Nanobody substitutions against a Ferruginibacter DUF4174 protein

A helical glutamate, gripped by the starting nanobody's CDR2 loop, was the most distinctive residue of this site on the DUF4174 domain-containing protein from Ferruginibacter sp. All structures and outcomes described here were computed, and none was tested experimentally.

Target sequence: MNQMIFFSTMIVCLSGIVSSDTDKRQLLLFTQNKDTGLAEKQLAIWTEAQAEMQERDLTITVIAGNELLYKKYKVDSQTDFTVILLGKDGIEKLRTQNLLTANKLFALIDAMPMRRQEMRKKEKNQ

Starting nanobody (VHH): QVQLVESGGGLVQAGGSLRLSCAASGSLFGVRMMGWYRQAPGKQRELVAAIFSSGNIKYADSVKGRFTLSRDNAKNTVYLQMNSLKPEDTAVYYCNVIIPKTYWGQGTQVTVSS

That glutamate was Glu40, numbering each chain sequentially rather than by an antibody scheme. It formed hydrogen bonds with binder Ser54 and Asn56, while binder Phe52 lay across target Glu40, Leu43 and Ala44, and binder Lys58 made a salt bridge to target Glu48. Framework residues Tyr37, Gln44, Leu47 and Trp104 covered target Thr47, Gln50 and Ala51. On a neighbouring target strand, CDR3 residues Pro100 and Thr102 hydrogen-bonded to the backbone of Val62 and Ile60, respectively.

Round 1 tested R32T in CDR1, and predicted binding was improved. Arginine had rested against target Val62, and the smaller threonine did too. Elsewhere, binder Ser54, Asn56 and Ile98 gained packing against target Asp35, Glu40 and Ile60, respectively, while Pro100 lost its packing against Val62. Removing the long side chain may have let the loops settle differently. R32T entered the parent sequence.

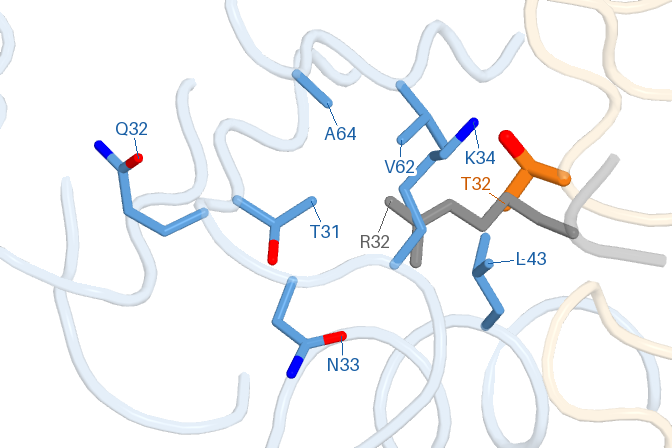
R32T near target Lys34, Leu43 and Val62, with the old side chain gray, the new one orange and target residues blue. Here and below, any dashes link polar atoms that lie close in one sampled model; a bond that most other predictions lack is treated as absent in the text.

In round 2, I98E in CDR3 was predicted to be strongly deleterious. Isoleucine had sat against target Ile60 and Val62, whereas the glutamate variant could not be placed reliably. A carboxylate is costly to strip of water, and these aliphatic neighbours presumably offered nothing in return.

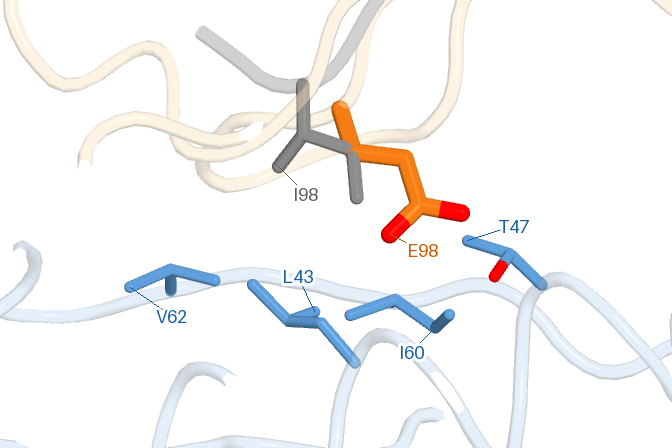
I98E laid onto the parent's pose, beside target Leu43, Thr47, Ile60 and Val62.

Round 3 introduced S53Y in CDR2, which scored far below the parent sequence. Serine had hydrogen-bonded to target Asp35 and the backbone of Lys34, and with tyrosine no dependable complex emerged. This parent may have relied on those short polar links, which a bulky ring could not easily reproduce.

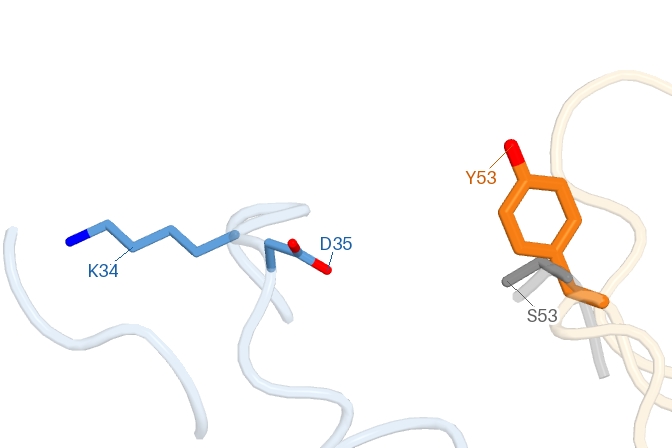
S53Y beside target Lys34 and Asp35.

With I98T in round 4, predicted binding was greatly reduced. The packing of isoleucine against target Ile60 and Val62 gave way to an uncertain binding mode. Threonine keeps the beta branch but is shorter and carries a hydroxyl, which suggested that this position needed nonpolar bulk as well as the absence of a charge.

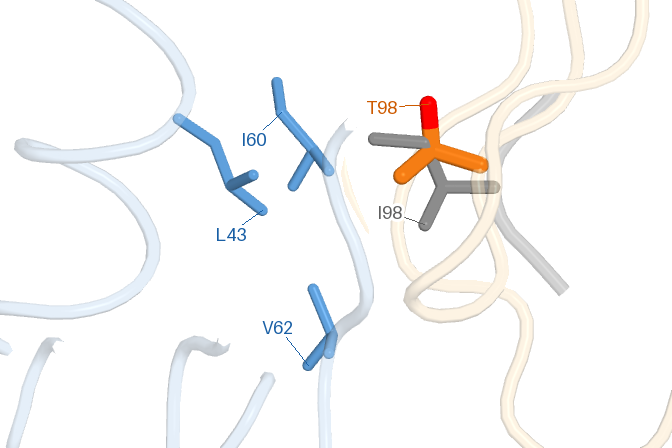
I98T superposed on the parent's pose, with target Leu43, Ile60 and Val62.

The predicted effect of N56G, in round 5, was strongly negative. This CDR2 asparagine had both leaned on target Glu40 and hydrogen-bonded to it, and the glycine variant had no well-defined position on the target. Losing an amide suited to the carboxylate was one plausible cause, and a looser loop was another.

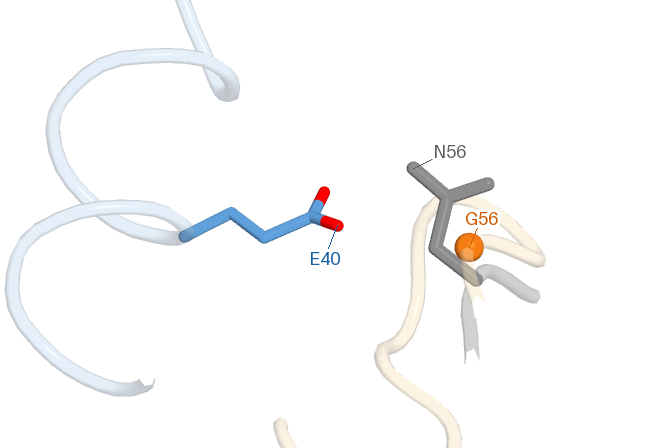
N56G next to target Glu40.

Round 6 tried P100Q in CDR3, and the modelled interaction got much weaker. Proline had touched target Ile17 and shared a main-chain hydrogen bond with Val62. Glutamine yielded no trustworthy arrangement to inspect, though its long polar side chain may have fitted poorly so close to the strand.

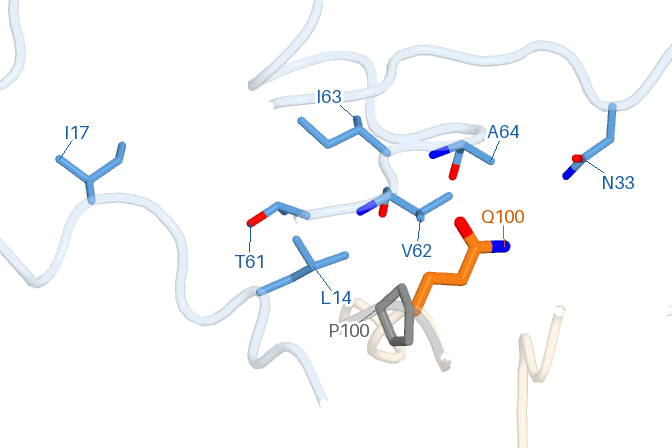
P100Q among target Ile17, Thr61, Val62 and their neighbours.

I99G, in round 7, scored above the parent sequence. Isoleucine here had made no persistent contact, but glycine formed a main-chain hydrogen bond with target Val62. Binder Pro100 gave up its own bond to Val62 and its contact with Ile17, and binder Ile98 stopped packing against Val62. Glycine's conformational freedom probably let CDR3 meet the strand more comfortably. The parent sequence became R32T/I99G.

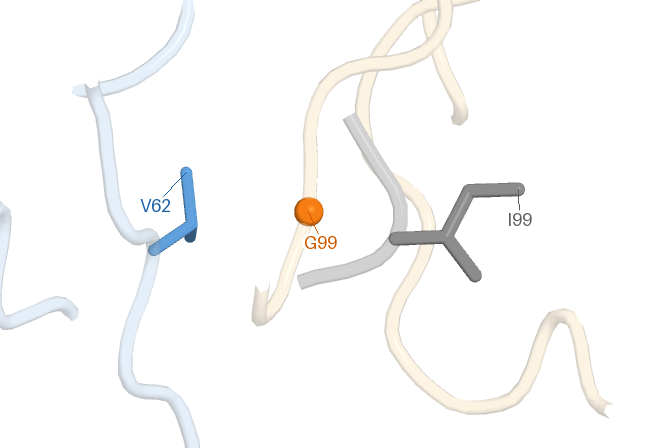
I99G alongside target Val62.

Round 8 brought K101V in CDR3, and predicted binding was sharply reduced. Lysine had only grazed target Ile60, yet the valine variant could not be docked with any certainty. So slight a contact did not explain the result.

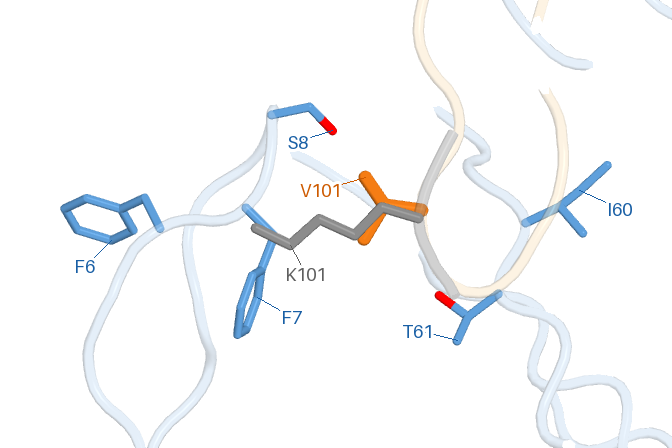
K101V laid onto the parent's pose, near target Phe6, Phe7, Ser8, Ile60 and Thr61.

In round 9, S53G was predicted to be highly deleterious. The serine had still been bonded to target Asp35 and the Lys34 backbone, and without it the complex was poorly defined. As with tyrosine earlier, the lost hydroxyl may have mattered in this parent, although glycine could also have made CDR2 too mobile.

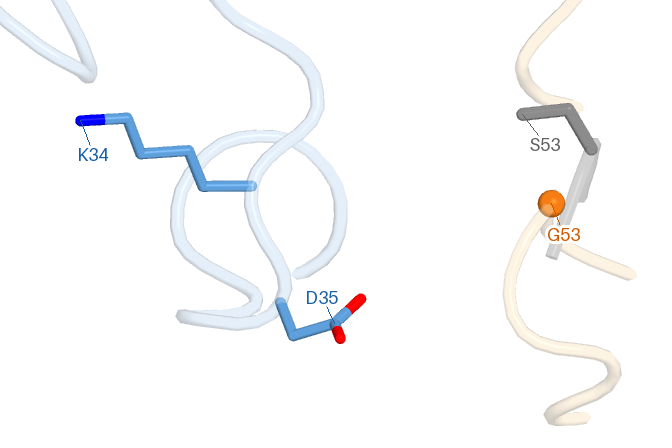
S53G with target Lys34 and Asp35.

Round 10 tested P100G, and the modelled interaction got stronger. Proline by then only brushed target Thr61 and Val62, whereas glycine made a main-chain hydrogen bond with Val62. Binder Thr102 added a main-chain bond to target Ile60, and framework Leu47 gained packing against target Thr47. In exchange, binder Thr32 lost its packing against Leu43 and Val62, as did Ile98 against Ile60. Consecutive glycines seemed to let CDR3 pair with the strand well enough to outweigh those losses. The parent sequence became R32T/I99G/P100G.

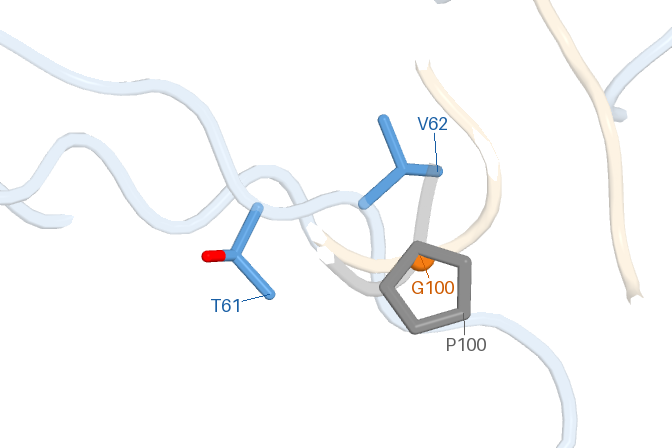
P100G beside target Thr61 and Val62.

The reversion T32R in round 11 scored below the parent sequence. Threonine had been resting on target Lys34, while arginine reached Leu43 and Val62. Binder Ile98 regained target Ile60, but Ser53 lost its bond to the Lys34 backbone, and the main-chain bond to Val62 moved from binder Gly100 to Gly99. The larger side chain apparently bought its packing by disturbing the neighbouring loops.

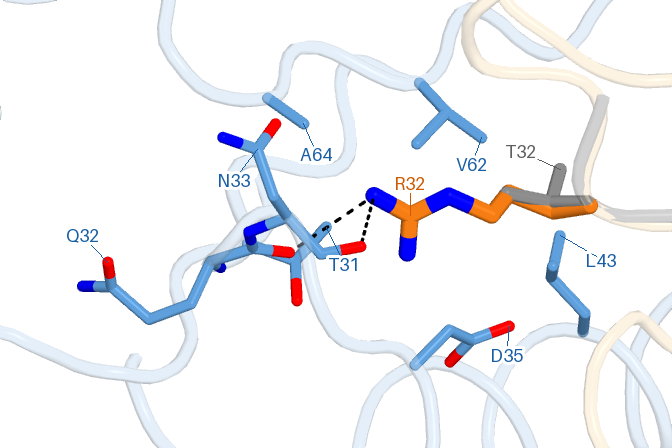
T32R near target Asp35, Leu43 and Val62.

For T102F in round 12, the predicted effect was large and negative. Threonine had held the backbone of target Ile60 through both its main chain and its hydroxyl. Phenylalanine instead lay among target Leu43, Trp46, Thr47, Gln50 and Ile60, with the nanobody in a different orientation. That broad packing seemed a poor trade for the original pairing with the strand.

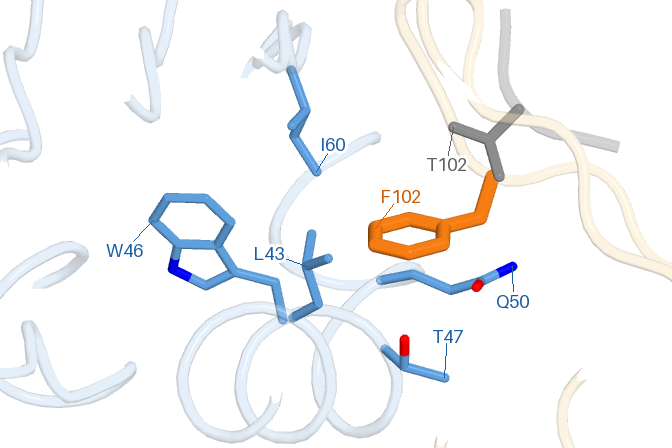
T102F with the old binder laid onto the new pose, among target Leu43, Trp46, Thr47, Gln50 and Ile60.

Round 13 introduced S53E, which was predicted to be neutral. Serine's hydrogen bonds to target Lys34 and Asp35 were replaced by packing and a salt bridge with Lys34, and binder Ser54 gained a backbone hydrogen bond to target Glu40. The exchange appeared roughly even, and the parent sequence kept its serine.

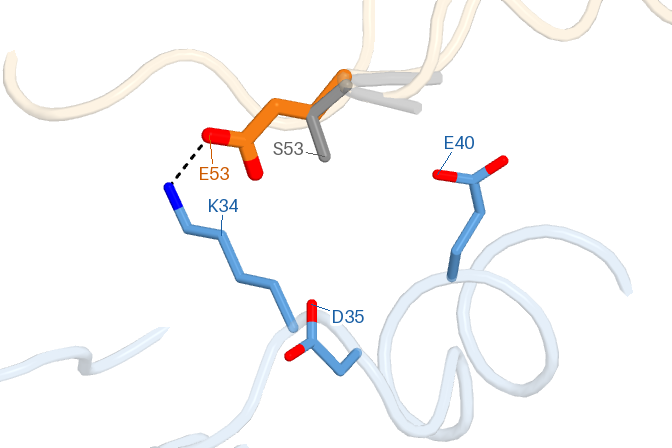
S53E beside target Lys34, Asp35 and Glu40.

I98T was tried again in round 14 and scored far below the current parent sequence. Isoleucine now made only glancing contact with target Leu43, Ile60 and Val62, but threonine again left the binding mode unresolved. Those contacts hardly accounted for the loss, so the isoleucine may also have shaped CDR3 or shielded the nonpolar patch.

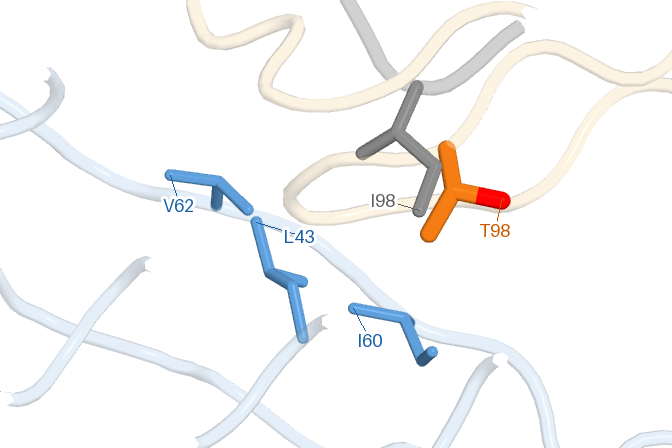
I98T overlaid on the parent's pose, facing target Leu43, Ile60 and Val62.

With G100Q in round 15, predicted binding was reduced. Glutamine merely skimmed target Thr61 and Val62, and the main-chain bond to Val62 shifted to binder Gly99. Binder Ile98 gained packing against target Leu43 and Ile60, but Thr102 lost its main-chain bond to Ile60, and binder Thr32 and Leu47 came away from target Lys34 and Thr47. This largely undid round 10, suggesting that the benefit there came from glycine itself and not simply from removing proline.

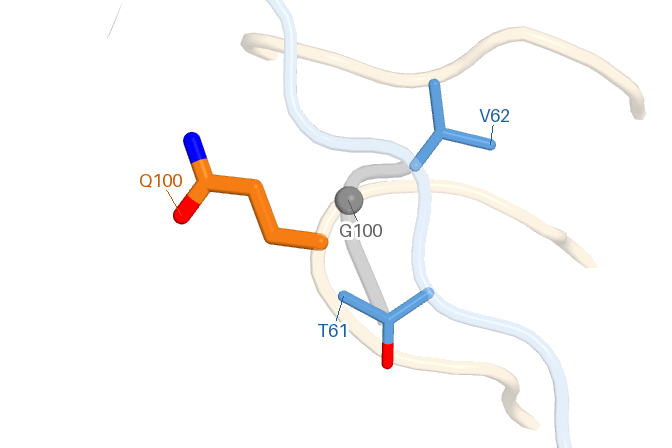
G100Q next to target Thr61 and Val62.

Round 16 tested S53A, and predicted binding was essentially unchanged. Alanine gave up the hydrogen bonds to target Lys34 and Asp35 and simply rested against Asp35, while binder Ser54 gained a backbone bond to target Glu40. The hydroxyl therefore looked dispensable in this parent, though the substitution was not carried forward.

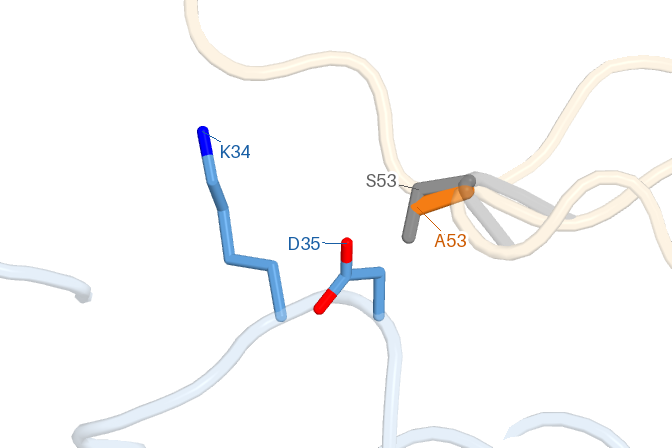
S53A near target Lys34 and Asp35.

S53Y returned in round 17 and scored about level with the parent sequence, which was retained. In place of serine's hydrogen bonds, the ring lay against target Lys34 and Asp35, and binder Ile98 picked up packing with target Ile60. The contrast with round 3 suggested that the remodelled CDR3 had made the complex less dependent on position 53.

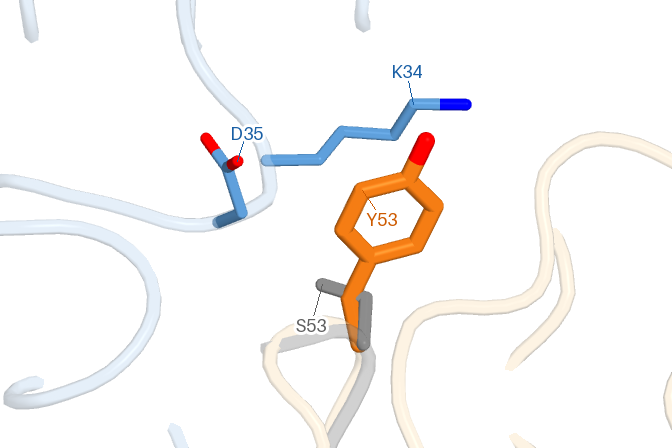
S53Y alongside target Lys34 and Asp35.

In round 18, I98E made the modelled interaction much weaker. Isoleucine had been only lightly in touch with target Leu43, Ile60 and Val62, yet glutamate once more gave no credible placement. A charge beside this nonpolar patch seemed as unwelcome as it had been in round 2.

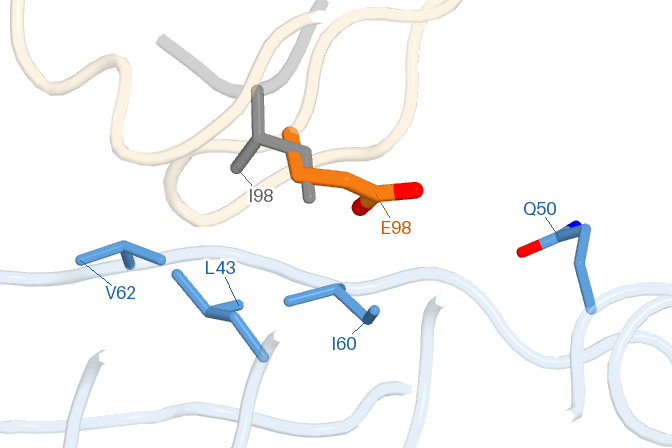
I98E laid onto the parent's pose, with target Leu43, Gln50, Ile60 and Val62.

The best design overall was R32T/I99G/P100G, which scored far above the starting nanobody and had a confidently predicted interface.

Final sequence: QVQLVESGGGLVQAGGSLRLSCAASGSLFGVTMMGWYRQAPGKQRELVAAIFSSGNIKYADSVKGRFTLSRDNAKNTVYLQMNSLKPEDTAVYYCNVIGGKTYWGQGTQVTVSS

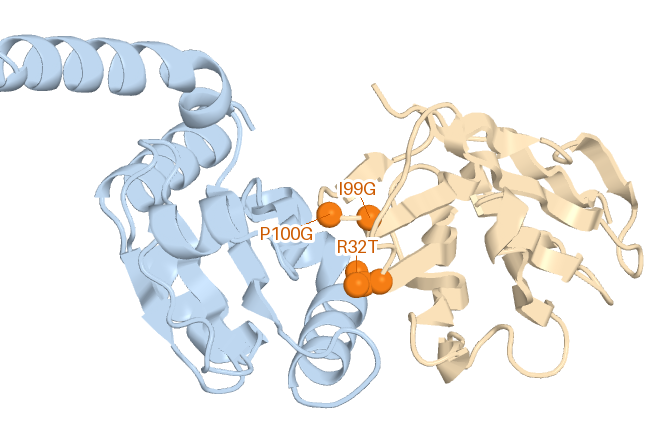
The whole final complex, with the target pale blue, the binder pale orange and the R32T/I99G/P100G positions as orange spheres.

Taken together, the predictions favored a binder whose CDR3 backbone paired with the target strand at Ile60 and Val62. That meant glycine at binder positions 99 and 100, threonine at 102 to bond through both main chain and hydroxyl, and the compact threonine over arginine at 32. Along the target's helical face, the favored design kept Ser54 and Asn56 as polar partners for Glu40, aromatic Phe52 over Leu43 and Ala44, Lys58 opposite Glu48, and the framework against Thr47, Gln50 and Ala51. Of those binder residues, only Asn56 was tested by substitution. Binder position 53 accepted serine, alanine, glutamate or tyrosine once both CDR3 glycines were present, but had been sensitive before then.

The predictions argued against polar or charged replacements for binder Ile98, glycine at 56, glutamine at 100, valine in place of Lys101 and phenylalanine at 102. Near the target strand, they generally preferred well-placed backbone hydrogen bonds to additional side-chain packing.